The target is a YkgJ family cysteine cluster protein from Actinomycetota.

Target sequence: MRALTEPELDRAEARLLRVVDGAMADVAGRAGAWLVCGPGCTRCCHTLFPITPLDARRLQRGLAETRRDDPHRARGIEARARDAAKTLTDGLPVGSDGRRLVQDEARLDAFFQRHDGLACPVLNPATGRCDLYAWRPIACRTYGPPLRFADERTEACDLCFDGAPPEAVEGCRIDPDPDGLEQALLLRMGIEEDATWDTLIALALIADPASDGR

Starting minibinder: MFSRRFLRRLYFEYYDLLIFYGDSIRSEERRRLREDFRAVKEAARRGDPEGAREAARRFLDDLYDVLRRARRR

Predicted complex (target, then binder):
């Protein structure tokens, strides 16, 4: 399987986001006020979680565009990302590249527990908004509604659907990527379903090739 | 097959509960959730998708039971 060119990867990424964001827009229309997700909601910005290399690439592109269009905002993101990455070095279970999480359950458990409550570096504490909202990881786009993952299900965000009848909640269950576009694209990038390929938002943002001075 | 996408969501669910409801979680509930989540991760790592799915269902059942109890306090 040949590697995708950058333009091919960009087109596939755009298709993935159109599908995910389209599913989210559709469920938002059905749920109305029951789904409280939006730019001002920060519930999921306080949870440390792994992201994919595709998520990392998306964030890096967003940061690069922000440097051009709003340099002040970009400097804020970069400062917070450096501070978060410095904090995260304690117990960081990464391989030789310093970025991809390794599959060692004891180290992962200790690491995530040590750093629980660390706010996302892209959350702007002055505005209460995500500074890279349009470039969010897939997880951040899809947290609110009840989800379907083939045969598995998760419940809605507990800030959502307060007082809603069960059938209304169930009517809003979605699989935002039913054709598996994200996984297919990761495989085309040479990334198998393996925890050693995941990373963290702060690590992605300090690894931007443009900031490497080349 | 047990998807990495679903596992990433489980990380999110677990730590979100601990962050926003941690003070309301009982010691035995916390131990149980930790054991449940470890079982998911270990089954997934050893290539046992049926075991990982079964562990994940137990984990989510326990997690949502704790969440419902903690929210009412």
């Amino acid at each position: 399987m040949r590697a995708l060119t950058e333009p091919e990867l960009d087109r596939a990424e755009a298709r993935l986001l159109r599908v995910v964001d389209g599913a989210m827009a559709d469920v938002a229309g059905r749920a109305g006020a029951w789904l409280v997700c939006g730019p001002g909601c920060t519930r999921c910005c306080h949870t440390l979680f792994p992201i994919t290399p595709l998520d990392a690439r998306r964030l890096q592109r967003g940061l690069a565009e922000t440097r051009r269009d709003d340099p002040h905002r970009a400097r804020g993101i970069e400062a917070r990302a450096r501070d978060a990455a410095k904090t995260l070095t304690d117990g960081l279970p990464v391989g030789s590249d310093g970025r991809r999480l390794v599959q060692d359950e004891a180290r992962l458990d200790a690491f995530f527990q040590r750093h629980d409550g660390l706010a996302c570096p892209v959350l702007n504490p002055a505005t209460g908004r995500c500074d890279l909202y349009a470039w969010r990881p897939i997880a951040c786009r899809t947290y609110g509604p009840p989800l379907r993952f083939a045969d598995e299900r998760t419940e809605a965000c507990d800030l959502c659907f307060d007082g809603a009848p069960p059938e209304a909640v169930e009517g809003c269950r979605i699989d935002p990527d039913p054709d598996g576009l994200e996984q297919a694209l990761l495989l085309r990038m040479g990334i198998e379903e393996d925890a050693t390929w995941d990373t963290l938002i702060a690590l992605a943002l300090i690894a931007d090739p443009a900031s490497d001075g080349r | 097959m047990f998807s990495r996408r679903f596992l990433r969501r489980l990380y999110f669910e677990y730590y979100d509960l601990l962050i926003f409801y941690g003070d309301s979680i009982r010691s035995e509930e916390r131990r149980r959730l930790r054991e449940d989540f470890r079982a998911v991760k270990e089954a997934a790592r050893r290539g046992d998708p049926e075991g990982a799915r079964e562990a994940a269902r137990r984990f989510l059942d326990d997690l949502y039971d704790v969440l419902r109890r903690a929210r009412r306090r």

All structures and binding outcomes here are model predictions, and experiments might show something different.

The first trial made the binder mutation F6→R, and the variant ranked far lower than the starting design. F6, in helix 1, had rested against the target's F149 and E152. Although arginine might in principle have paired with that glutamate, it found no lasting partner, and the binder took up a different pose. The contact between the phenyl rings probably helped seat this end of the helix.

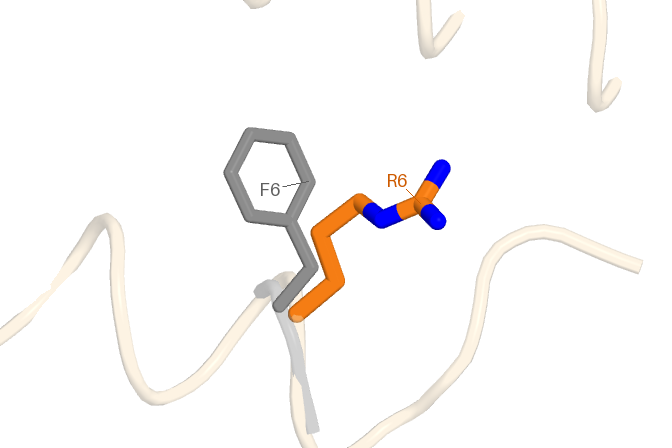
F6→R, with the old binder laid onto the new pose and no target residue near enough to draw; in close-ups, old side chains are gray, new ones orange and target residues blue. The close-ups each come from a single predicted structure, whose polar contacts are dashed; the text goes by what most predictions agree on, which may be fewer bonds.

R9→Q, also in helix 1, ranked about level with the incumbent, the best design so far, which was still the starting sequence. R9 had hydrogen-bonded to the backbone of target residues T142 and Y143 and lain against Y143 and F149. Glutamine kept only the F149 contact, so those hydrogen bonds appeared dispensable, at least with a neutral polar replacement. The incumbent stayed.

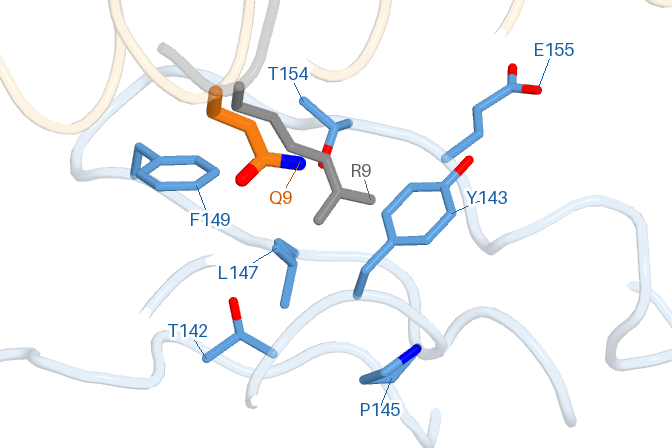
R9→Q beside target residues including T142, Y143, L147 and F149.

With F12→A, the design ranked far lower. This helix 1 phenylalanine had nestled among the target's C44, T47, F49 and Y143. Alanine's methyl group held none of those contacts, and the pose changed, suggesting that the ring served as a hydrophobic anchor.

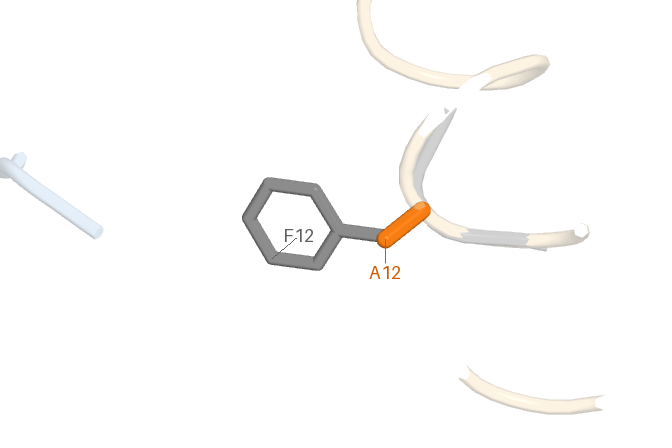
F12→A, with the old binder laid onto the new pose and no target residue within drawing range.

The next trial, K41→Y in helix 2, ranked far below the incumbent. The lysine had run alongside the target's E105 and formed salt bridges with E105 and D109. With tyrosine, the model could not place the binder reliably. A stiff, bulky ring may have been a poor fit for this acidic patch.

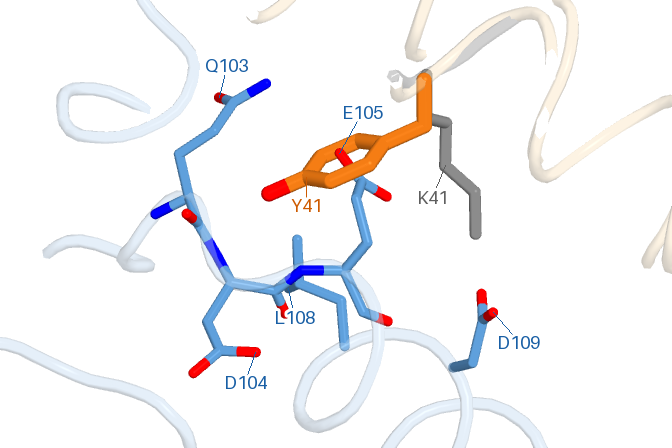
K41→Y, with the variant laid onto the earlier pose, near target residues E105, L108 and D109.

R45→K, one turn farther along helix 2, left the ranking essentially unchanged and was not kept. Arginine and lysine each just grazed the target's Q103. Exchanging one long, positive side chain for another at the rim of the interface evidently disturbed little.

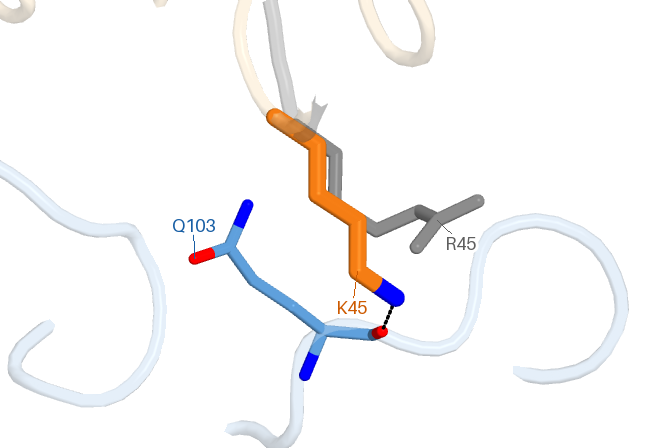
R45→K next to the target's Q103.

In helix 3, Y64→F ranked far lower. The tyrosine had lain against the target's T154 and E155 and hydrogen-bonded to the backbone of E155. The phenylalanine variant had no trustworthy pose. Because these side chains differ only by a hydroxyl group, the result pointed to that group and its hydrogen bond as important for holding helix 3 on the target.

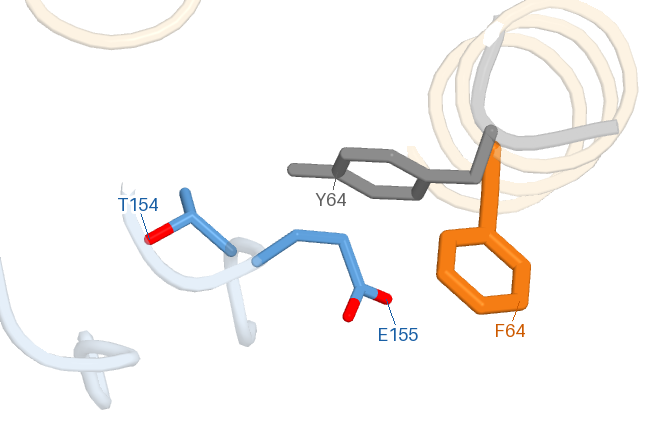
Y64→F with target residues T154 and E155.

Back in helix 1, F12→D ranked lower than the incumbent. The ring's contacts with target residues C44, T47, F49 and Y143 vanished, and in an altered pose the aspartate merely brushed the target's R188. Like alanine, it probably lacked the size and nonpolar surface to fill the original site. The contacts did not explain why its penalty was milder than alanine's.

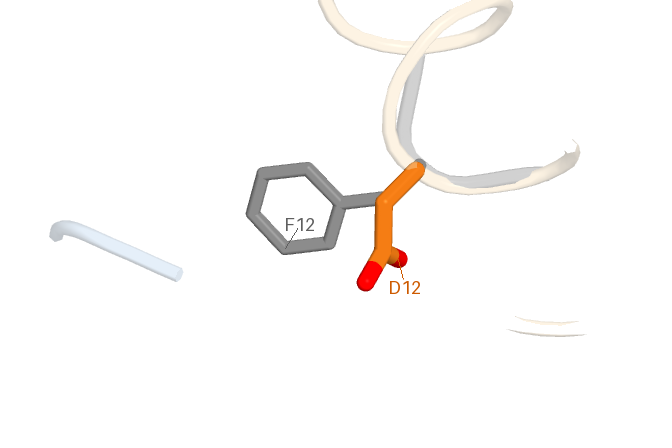
F12→D, with the old binder laid onto the new pose and no target residue close enough to show.

When the trial was Y64→R, the variant ranked far lower. Arginine stayed against the target's E155 and formed a salt bridge with it, but gave up tyrosine's T154 contact and backbone hydrogen bond. Farther along helix 3, the binder's L67 lost the target's D158, and the binder's R68 lost its own salt bridge to E155. Binder R9 did gain a contact with target L147. Taken with the phenylalanine result, this suggested that neither a ring alone nor a complementary charge could stand in for tyrosine.

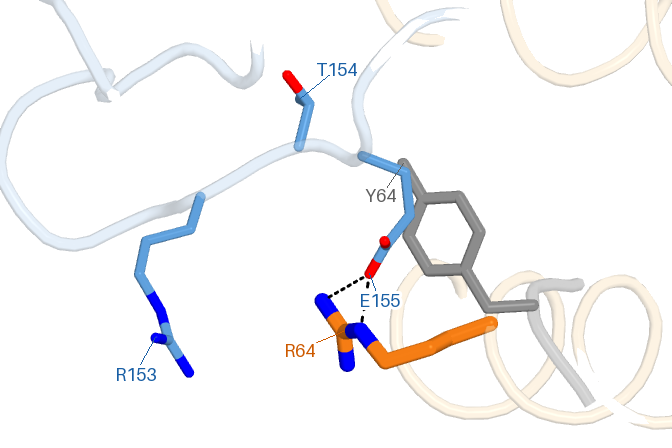
Y64→R with target residues R153, T154 and E155.

K41→P also ranked lower. The salt bridges to the target's E105 and D109 disappeared, proline kept no regular contact, and the binder settled differently. Proline cannot reach as far as lysine, and it lacks the backbone NH that a helix uses for hydrogen bonding, so both the interface and helix 2 itself may have suffered.

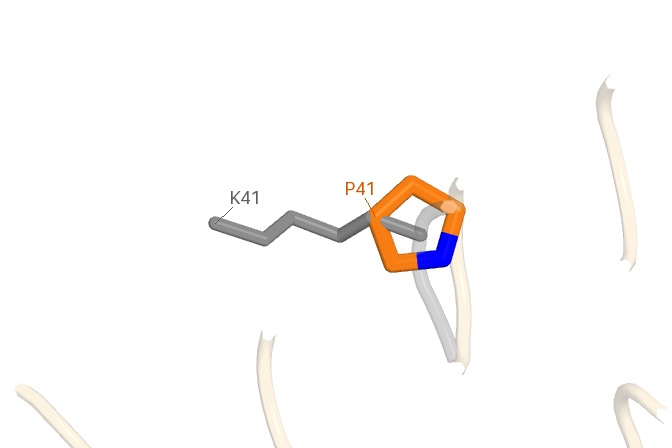
K41→P, with the old binder laid onto the new pose and no target residue drawn.

S3→T, in the loop before helix 1, ranked neither higher nor lower to any real degree. Serine had only skimmed the target's E193, and threonine had no consistent contact. The binder's M1 gained a backbone hydrogen bond to the target's D151, but that brought no evident benefit, and the starting design remained the incumbent.

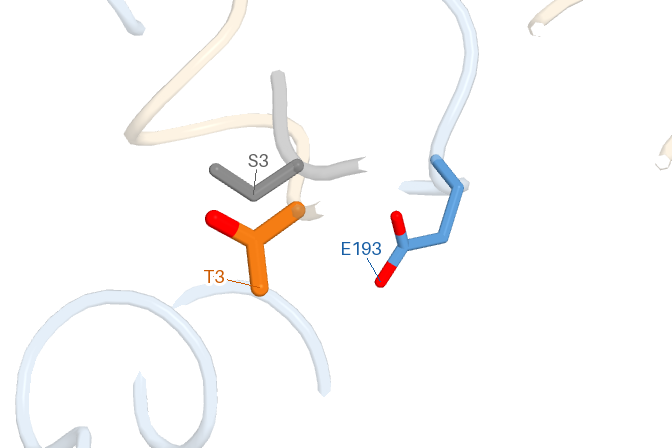
S3→T near the target's E193.

R26→P, in the loop between helices 1 and 2, ranked higher and became the new incumbent. Neither residue made a sustained contact with the target, so the contacts did not account for the gain. One possibility is that proline, which restricts backbone rotation, steadied the loop and the helices it joined. Later trials all carried P26.

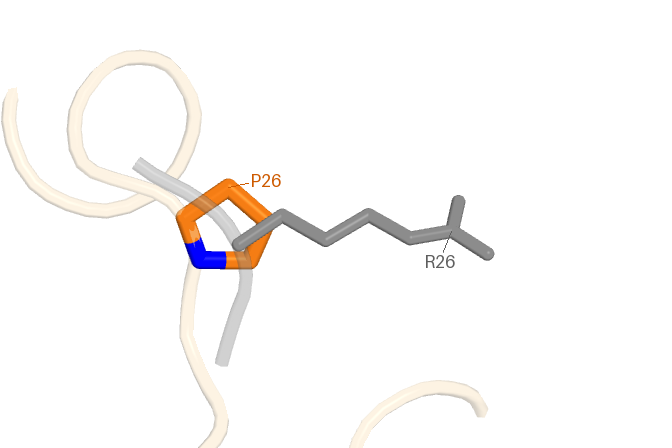
R26→P, with no target residue near enough to draw.

On this background, L67→V in helix 3 ranked about the same and was set aside. Leucine had touched the target's D158, which the shorter valine no longer reached. In helix 1, R9 lost its hydrogen bonds to the target backbone at T142 and Y143, F12 lost target T47, and D16 gained contact with target Y143. Leucine's nonpolar contact with a charged residue had apparently contributed little.

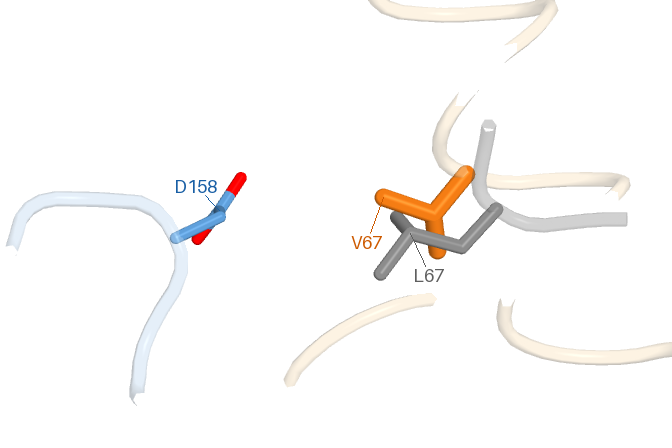
L67→V beside the target's D158.

The mutation L60→P ranked far lower. L60, within helix 3, had made only glancing contact with the target's R153 and T154, yet the proline variant could not be placed with confidence. Losing such light contact seemed an unlikely cause. More plausibly, proline disrupted the helix that presented Y64 to the target.

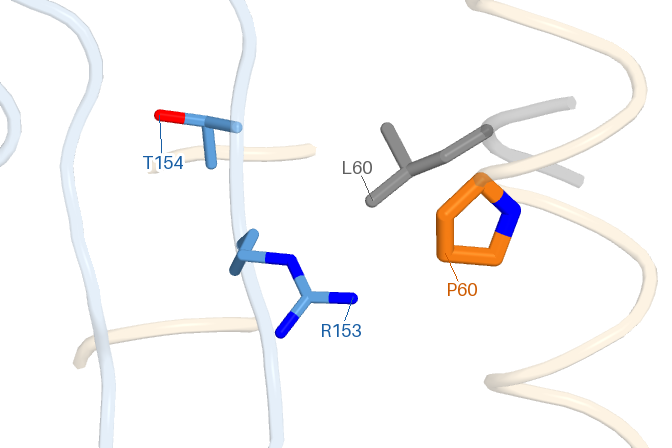
L60→P with target residues R153 and T154.

R9→E ranked far below the incumbent too. Arginine's hydrogen bonds to the target's T142 and Y143 backbone and its contacts with Y143 and F149 gave way to a complex with no dependable pose. Since glutamine, of nearly the same size, had been tolerated, the negative charge was the likely problem. A carboxylate cannot donate hydrogen bonds to backbone carbonyls, and the target's nearby E155 may have repelled it.

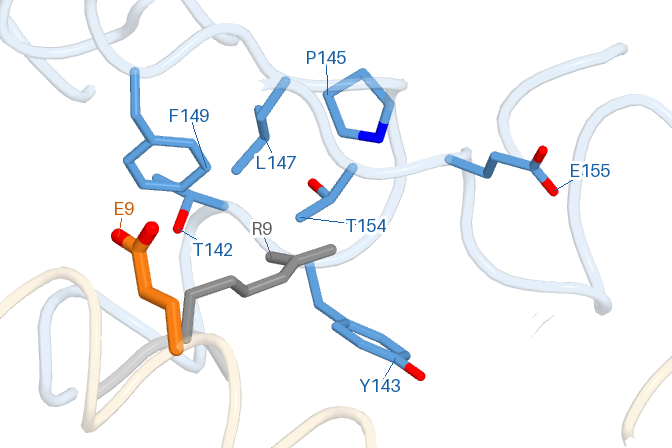
R9→E, with the variant laid onto the earlier pose, among target residues including T142, Y143, F149 and E155.

For K41→Q, the ranking hardly moved, and the incumbent kept its lysine. Glutamine remained against the target's E105 without forming salt bridges. Elsewhere, binder D16 gained contact with target Y143, while binder I19 lost target T47. Positive charge thus seemed optional at position 41, provided the side chain was flexible, polar and long enough to reach E105.

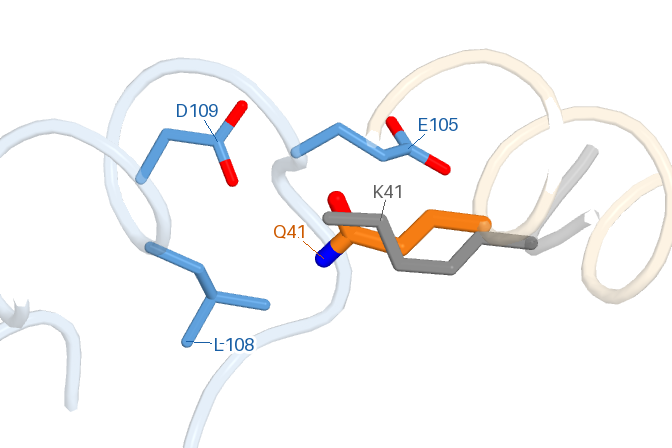
K41→Q with target residues E105, L108 and D109.

K41→L, at the same position, ranked far lower. Leucine retained none of lysine's contacts with the target's E105 and D109, and the pose shifted. Leucine suits helices well, so a broken helix was an unlikely explanation. Across the substitutions tried here, the acidic patch appeared to accept slender polar side chains and to reject branched nonpolar or ring-containing ones.

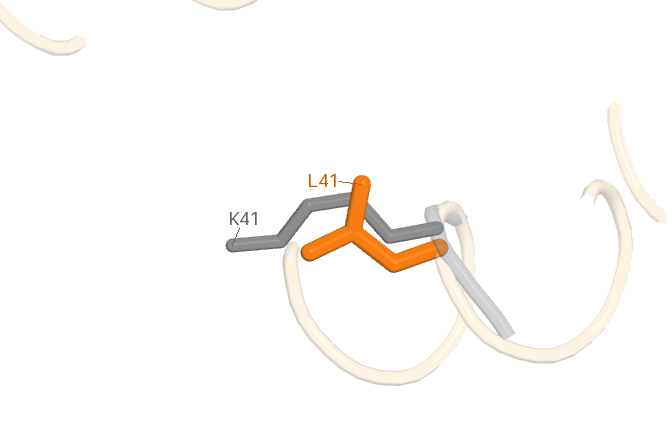
K41→L, with the old binder laid onto the new pose and no target residue in range.

R71→L, near the end of helix 3, ranked higher and was kept. In the incumbent, arginine had lain against the target's D158 and formed a salt bridge with it, whereas leucine made only faint contact with D158. The contacts did not explain the improvement. Exposed salt bridges often contribute little because water competes for both charges, and leucine may have supported the binder's own fold.

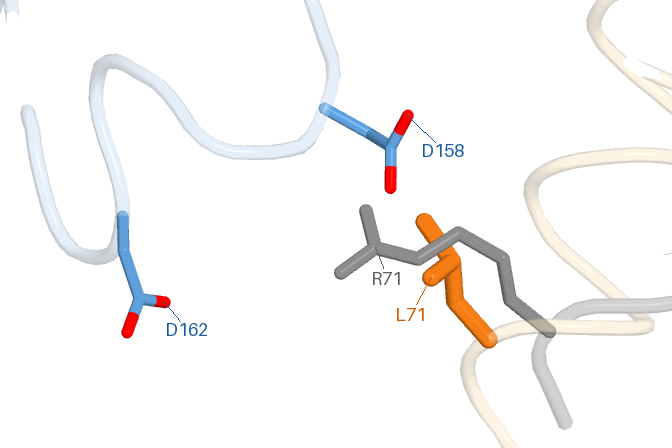
R71→L near target residues D158 and D162.

The best design overall combined R26→P and R71→L. It ranked far higher than the starting design and had a confidently predicted interface.

Final sequence: MFSRRFLRRLYFEYYDLLIFYGDSIPSEERRRLREDFRAVKEAARRGDPEGAREAARRFLDDLYDVLRRALRR

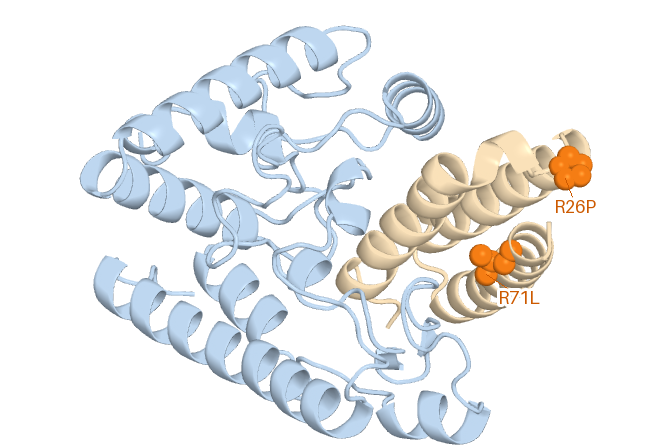
The whole final complex, with the target in pale blue, the binder in pale orange and the side chains that differ from the start as orange spheres.

For this target, the predictions favored aromatic anchors at binder positions 6, 12 and 64. Phenylalanine at 6 met the target's F149 and E152, and phenylalanine at 12 filled the site formed by C44, T47, F49, A139 and Y143. Position 64 called for tyrosine, with both its ring and its hydroxyl, against the target's T154 and E155. Two polar positions allowed more choice: arginine or glutamine at 9, beside target F149, and lysine or glutamine at 41, beside target E105.

In the final model, binder arginines also paired with the target's acidic surface: R4 and R8 with D198, R5 with D175, R38 with D109, R57 with E152 and R68 with E155. Binder Y11 and Y15 lay against target F112, and binder D16 and F20 met target R43. None of these was mutated, so their individual worth remained untested.

The predictions argued against arginine at 6, small or acidic residues at 12, glutamate at 9, phenylalanine or arginine at 64, tyrosine or leucine at 41, and proline at helical positions 41 and 60. They tolerated conservative changes at 3, 45 and 67. They favored proline at loop position 26 and leucine at 71, both of which improved predicted binding while making little or no direct contact with the target.